# A minibinder for a BTB domain-containing protein

The site on this BTB domain-containing protein from Favolaschia claudopus poses a mixed chemical problem. An extended N-terminal segment presents backbone groups that need hydrogen-bond partners, while nearby helices present nonpolar side chains bordered by charges.

Target sequence: MSTDSDKMALDNDNRQGVVKNIGHFQRHSTFWYSDGSIVIRVDDKTVYNVHTTMLQKLSEIFNSLITIPDGKKKDDPTREGTEAYPGPLFLPGTTVSEFDDLLQWIYRAEWQALGNDNIERERICTHLMKLAHKWEIPVATDYAVKVLDGIPLPPSRRIQLGGRFSINRWINSGIEPGHT

Starting binder, 72 residues: MKLNIKVIDTRPLRPDEVPRKVHPGYEYDPETDTVTIWVLIASRRNGRPSLESYEFRIPAEDLSDDVEITIR

Here is the predicted structure of the unmutated complex.
Amino acid sequence: MSTDSDKMALDNDNRQGVVKNIGHFQRHSTFWYSDGSIVIRVDDKTVYNVHTTMLQKLSEIFNSLITIPDGKKKDDPTREGTEAYPGPLFLPGTTVSEFDDLLQWIYRAEWQALGNDNIERERICTHLMKLAHKWEIPVATDYAVKVLDGIPLPPSRRIQLGGRFSINRWINSGIEPGHT
Amino acid sequence: MKLNIKVIDTRPLRPDEVPRKVHPGYEYDPETDTVTIWVLIASRRNGRPSLESYEFRIPAEDLSDDVEITIR
């Protein structure tokens, strides 16, 4: 019995992201670590220098990429991506604002809170959920869901987020328990 | 919603490219009632890492549970 499945063919017209090489990048003011092991860009302008071990332990996508055998000798086998030729690793579908929020969360010290402003906390956690979904970072999803549970969101907003990120109890939040 | 996504990358390997690793995913947009489906492809060529993302959007009502994507 043949299955009913949708069949799609994708080519370069479906390819996401910026491919322009402008040859001049600006180092990120915060996320340029002198001991970094991976140089990343998300756009045509900004480069980050961060740690492969931090990304690899959190993200199944980065773990997958970093563990691919390179098949070729490198001068520094611990380094991924470079500021100069051959260039930084490009992350498609990711904005500077989103990646900054993710890196801030990844590199937070235990004493550094997201702050007490619920507007900012919602923004940061929405960015975390988007990138955690795309880059397969389940601990970031768990963190963001817990924070968002504690924010008094409008019911329609919570239902939208639940539908977007498959959080079933947010989809069902239109049925309030009887508390009184 | 739960999709089962199968990916077939038909592109021949480039010189010095090692076999690619494929990571499909999807996201629902409730404002437009559409689904964006993507395929992240992790690869290396001459030791240089690469991430590619291919995507398309489709109305949620037109999408079955099983999706087969060919990259070409």

All structures and outcomes here are computed, not measured. Each mutant is compared with its parent, the best design up to that point.

## P19Y

Binder Pro19, in the second strand, makes no lasting contact with the target. For the P19Y mutant, we expect stronger binding than the parent's.

Tyr19 finds no steady partner either, although elsewhere binder Glu55 gains a salt bridge to target Lys134 and binder Ala42 meets target Ser64. The benefit may be indirect. The swap is carried forward.

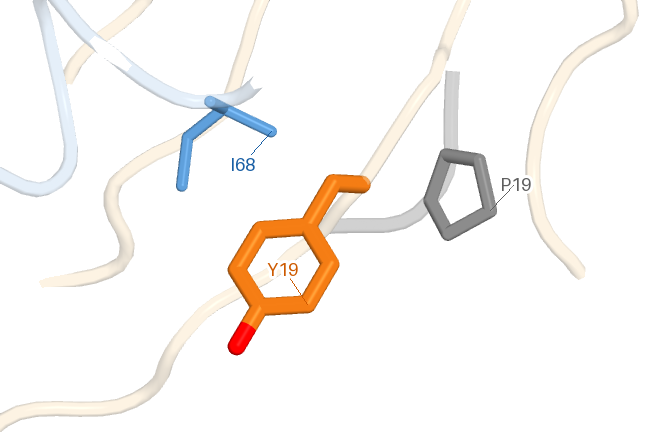
P19Y beside target Ile68, with the old side chain gray, the new one orange and the target blue. Throughout, dashed lines are the polar contacts of just the one model drawn; the text follows the consensus of the predictions, so the two can differ.

## P49R+L63R

Binder Pro49, in the fourth strand, rests against target Leu65 and Glu80, while binder Leu63, in a loop, grazes target Asp6 and Met8. This pair is a large predicted regression from the parent.

No reliable binding pose emerges. A charge beside target Leu65 may be costly, but neither swap can be singled out.

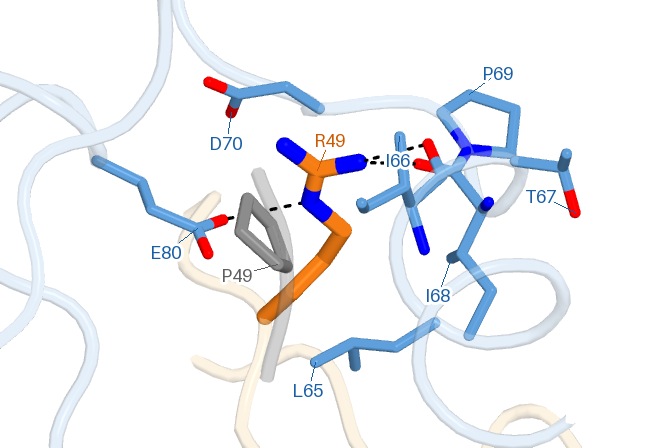
P49R with target Leu65, Ile66, Ile68 and Glu80.

## Y19G

Binder Tyr19 has no persistent target contact in the parent. The calculations indicate that Y19G strongly disfavors complex formation.

Gly19 only brushes target Ile68, and binder His23 loses its hydrogen bond to target Glu136. Glycine, more flexible than proline or tyrosine, may unsettle the strand that carries both binder residues.

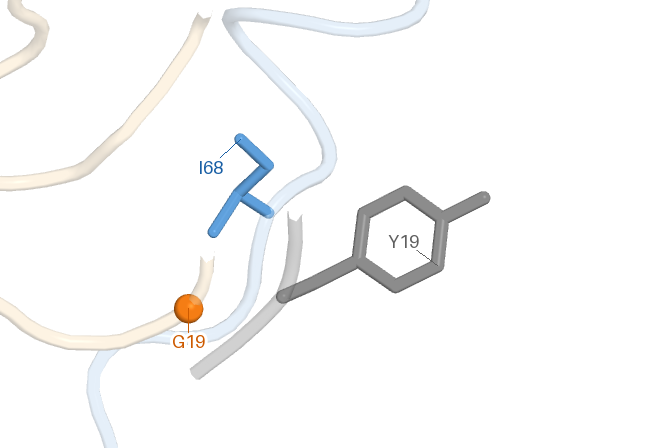
Y19G beside target Ile68.

## E55Q+R72L

Binder Glu55, in the fifth strand, touches target Gln16 and pairs with target Lys134. The binder's terminal Arg72 bonds backbone to backbone with target Leu10. The mutant's predicted grip on the target loosens.

Gln55 loses the salt bridge, keeps the Gln16 contact and adds a backbone bond to target Asn14. Leu72 retains its backbone pairing and touches target Ala9. Losing the ion pair may matter, but the two effects cannot be separated.

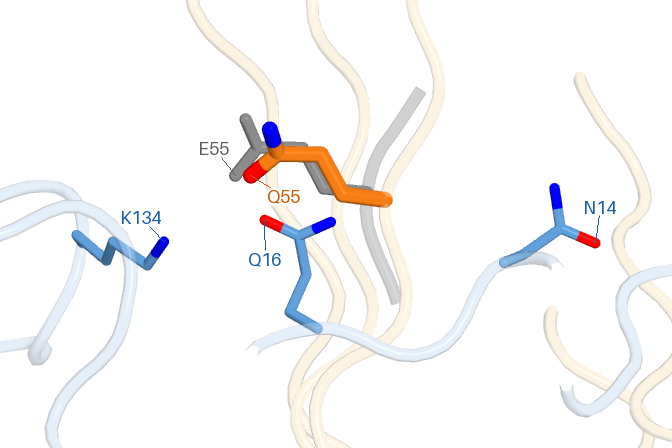
E55Q with target Asn14, Gln16 and Lys134.

## V18T

Binder Val18, in the second strand, lightly touches target Pro69. Under V18T, predicted affinity goes down.

Thr18 has no stable contact. A hydroxyl may suit this spot less than a methyl, though so faint a contact explains little.

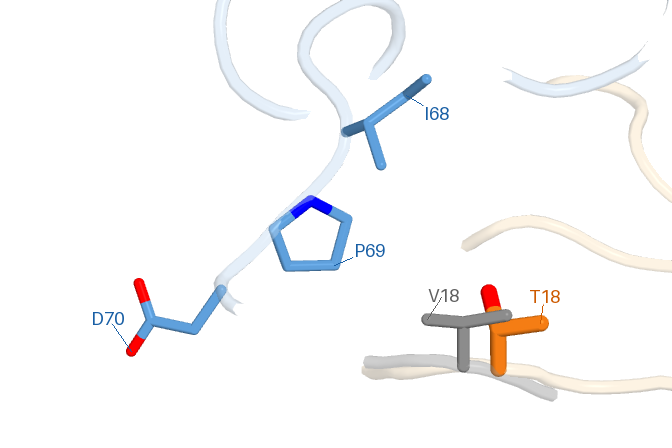
V18T near target Ile68, Pro69 and Asp70.

## L51I+E52P

In a binder loop, Leu51 lies against target Leu65 and Trp135, and Glu52 forms a salt bridge with target Arg15. With L51I+E52P, computed binding comes out stronger than for the parent.

Ile51 keeps both partners and adds target Phe62 and Leu89. Pro52 still touches Arg15, without the ion pair, and binder Tyr19 now reaches target Ser64 and Leu65. Isoleucine may fit the nonpolar patch better, and proline may stiffen the loop, but neither is tested alone. Both join P19Y in the new parent.

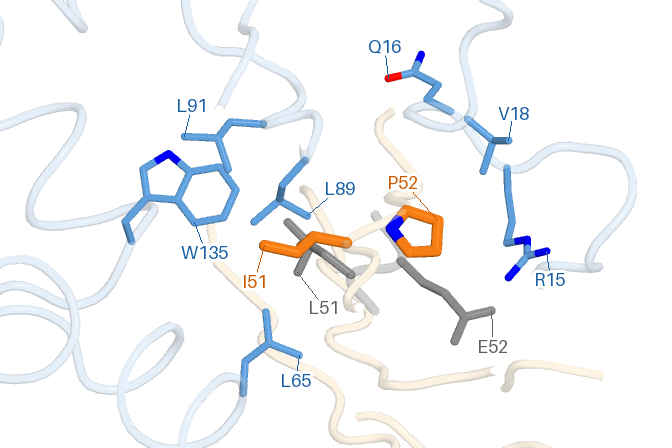
L51I+E52P with target Arg15, Leu65, Leu89 and Trp135.

## S53T

Binder Ser53, in the fifth strand, pairs its backbone with target Gln16 and sits against target Pro92. We expect the S53T mutant to bind far more weakly than the parent.

Thr53 keeps the Pro92 contact but loses the backbone bond, and binder Ile51 parts from target Phe62. The added methyl probably crowds this junction and displaces the chain.

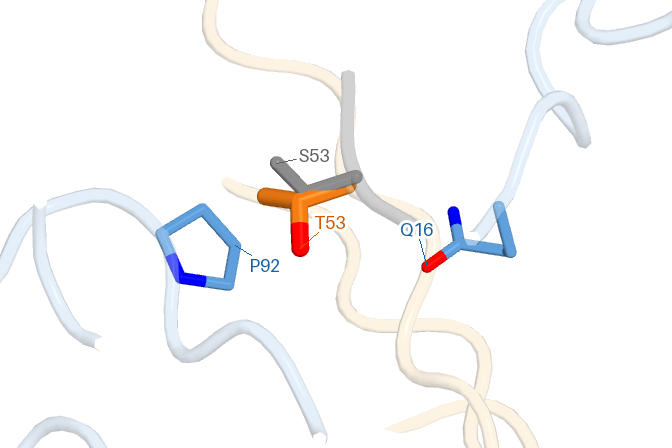
S53T with target Gln16 and Pro92.

## Y54T+D66Y

Binder Tyr54 spreads across target Leu10, Asp11, Asn14 and Arg15, hydrogen-bonding to the Asp11 backbone. Binder Asp66, in the sixth strand, touches target Ser5 and pairs its backbone with target Asp6. The prediction is a severe step back from the parent.

The complex cannot be modelled with confidence. Removing the broad aromatic contact is a plausible cause, although D66Y may contribute.

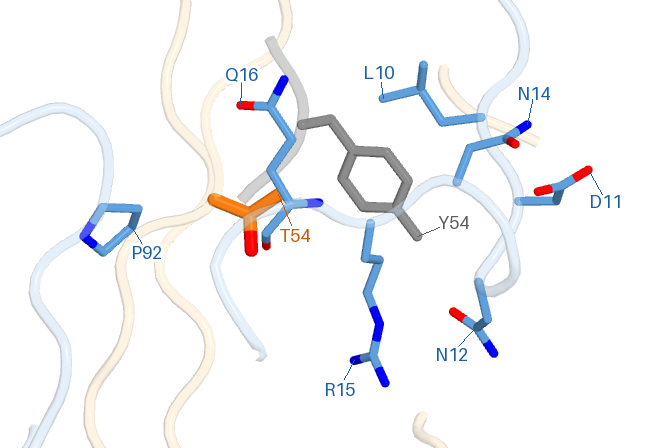
Y54T laid onto the parent's pose, with target Leu10, Asp11, Asn14 and Arg15.

## E27D

Binder Glu27, in the second strand, forms a salt bridge with target Arg164. By calculation, E27D is roughly neutral toward complex formation.

Asp27 keeps the bridge, suggesting that either carboxylate can reach, although elsewhere binder Tyr54 loses target Asp11. The parent keeps glutamate.

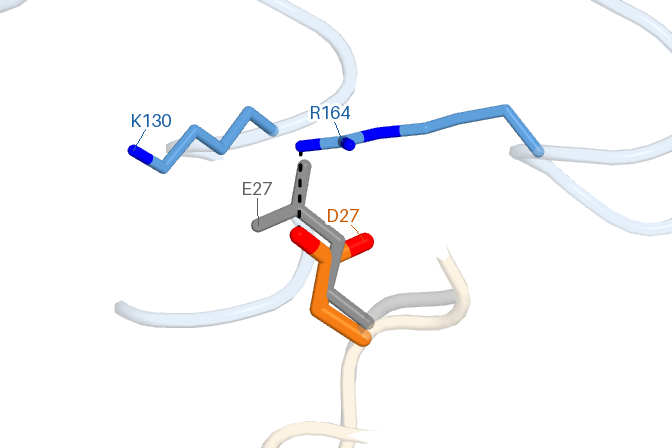
E27D with target Lys130 and Arg164.

## H23R+D66E

Binder His23 nestles against target Ile61 and Glu136, hydrogen-bonding to the latter, while binder Asp66 lies along target Ser5 and Asp6. The modelled grip of this mutant loosens greatly.

Arg23 gains a salt bridge to Glu136 and bonds to the backbones of target His133 and Lys134. Glu66 keeps the aspartate's contacts. These contacts do not explain the decline. Accommodating and desolvating arginine could cost more than its bonds return, but D66E cannot be excluded.

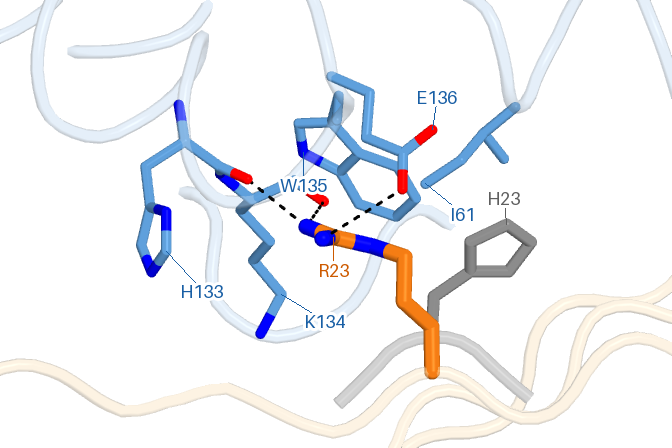
H23R with target Ile61, His133, Lys134 and Glu136.

## R14L

Binder Arg14, in a loop, sits near the like charge of target Arg15. Under R14L, predicted affinity holds about steady.

Leu14 has no regular partner, and binder Ile51 loses target Phe62. Any repulsion relieved is probably small or offset. The swap is not kept.

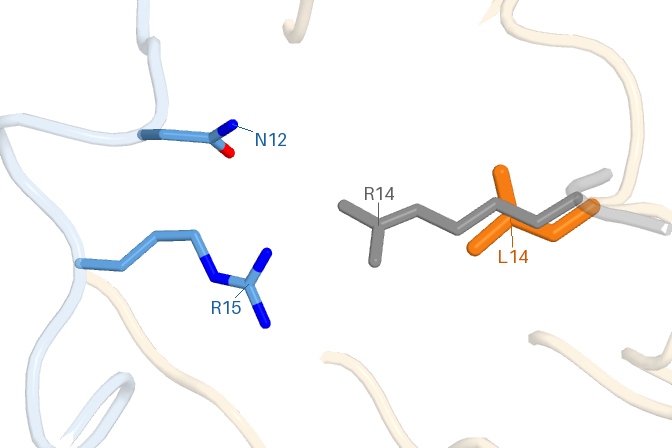
R14L near target Asn12 and Arg15.

## D66N

Binder Asp66 contacts target Ser5 and the backbone of target Asp6. With D66N, computed binding comes out about equal to the parent's.

Asn66 preserves both interactions, so the charge appears dispensable, as suits a main-chain pairing. The parent stands.

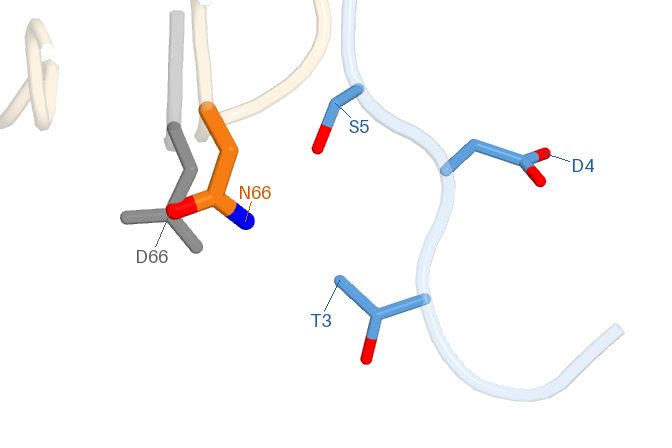
D66N with target Thr3, Asp4 and Ser5.

## V18Y+P49M

In this parent, binder Val18 touches target Asp70, and binder Pro49 meets target Leu65, Glu80 and Leu89. For V18Y+P49M, we expect binding on par with the parent's.

Tyr18 lies against target Pro69, while Met49 reaches target Ile38, Leu65, Ile66 and Glu80. Both positions seem to accept larger, mostly nonpolar groups, though opposing effects could cancel. Neither swap is kept.

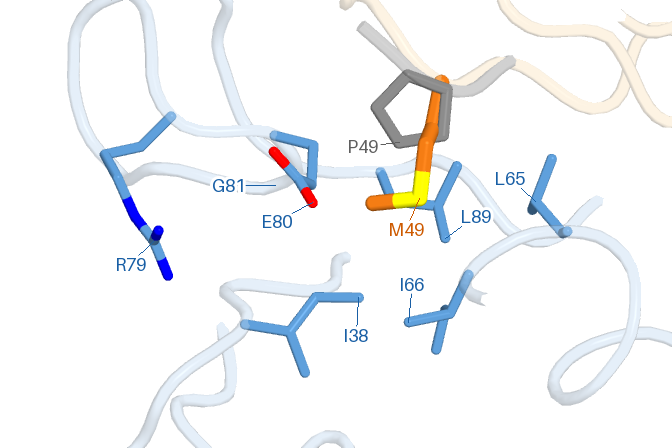
P49M with target Ile38, Leu65, Ile66 and Glu80.

## I37M

Binder Ile37, in the third strand, just skims target Met8. The predicted result is essentially no change from the parent.

Met37 makes fuller contact with Met8, perhaps offset by the cost of ordering a flexible side chain. Isoleucine stays.

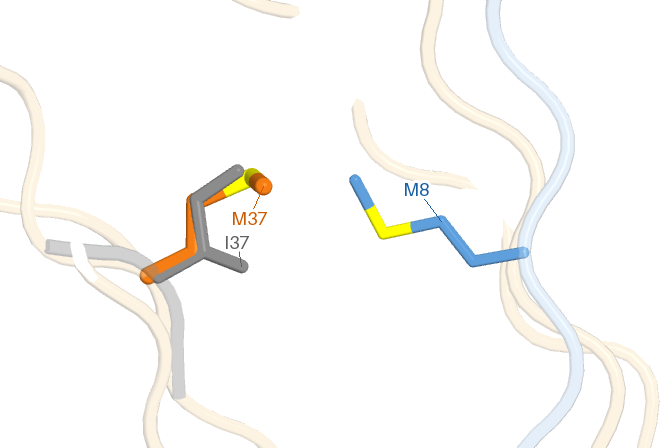
I37M beside target Met8.

## E31M

Binder Glu31, in a loop, hydrogen-bonds to target Gln160. The calculations find E31M approximately neutral toward complex formation.

Met31 leans on Gln160 instead, suggesting that this hydrogen bond is replaceable. The parent is unchanged.

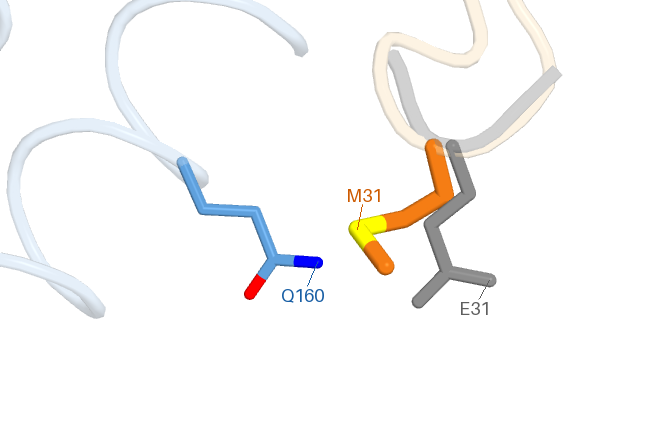
E31M beside target Gln160.

## P19Y+L51I+E52P

The best design overall carries these three swaps. It is predicted to bind far better than the starting binder, and its interface is modelled with confidence.

Final sequence: MKLNIKVIDTRPLRPDEVYRKVHPGYEYDPETDTVTIWVLIASRRNGRPSIPSYEFRIPAEDLSDDVEITIR

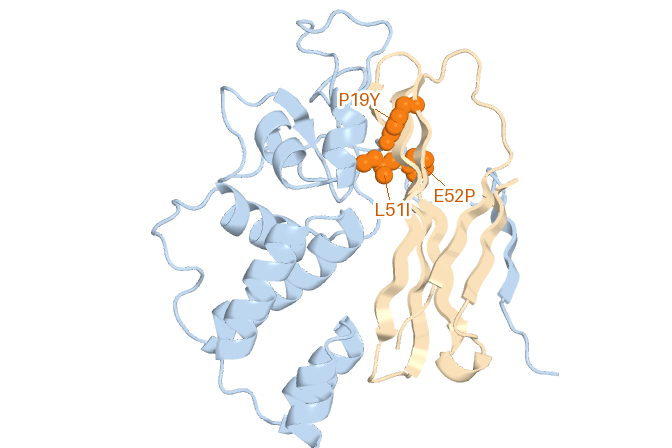
The final complex, with the target pale blue, the binder pale orange and the side chains changed by P19Y+L51I+E52P as orange spheres.

## What the target wants

The predictions favor nonpolar cover around target Leu65. Binder Tyr19 supplies some and outperforms proline and glycine. Binder Ile51, introduced together with Pro52, also reaches target Phe62, Leu89 and Trp135.

They also favor backbone pairing along the target's N-terminal segment, through binder residues 66 to 72 and a small serine at 53. The best design retains aromatic Tyr54 across that segment, His23 against target Glu136 and a carboxylate at binder position 27 facing target Arg164. Binder positions 14, 31 and 37 tolerate the nonpolar swaps tried, and 66 tolerates asparagine.

In the binder, the predictions argue against glycine at 19 and threonine at 18 or 53. Arginine at 23 or 49, loss of the ring at 54 and loss of the charge at 55 are also suspect, though each is seen only alongside another swap. Added contacts alone do not ensure stronger predicted binding.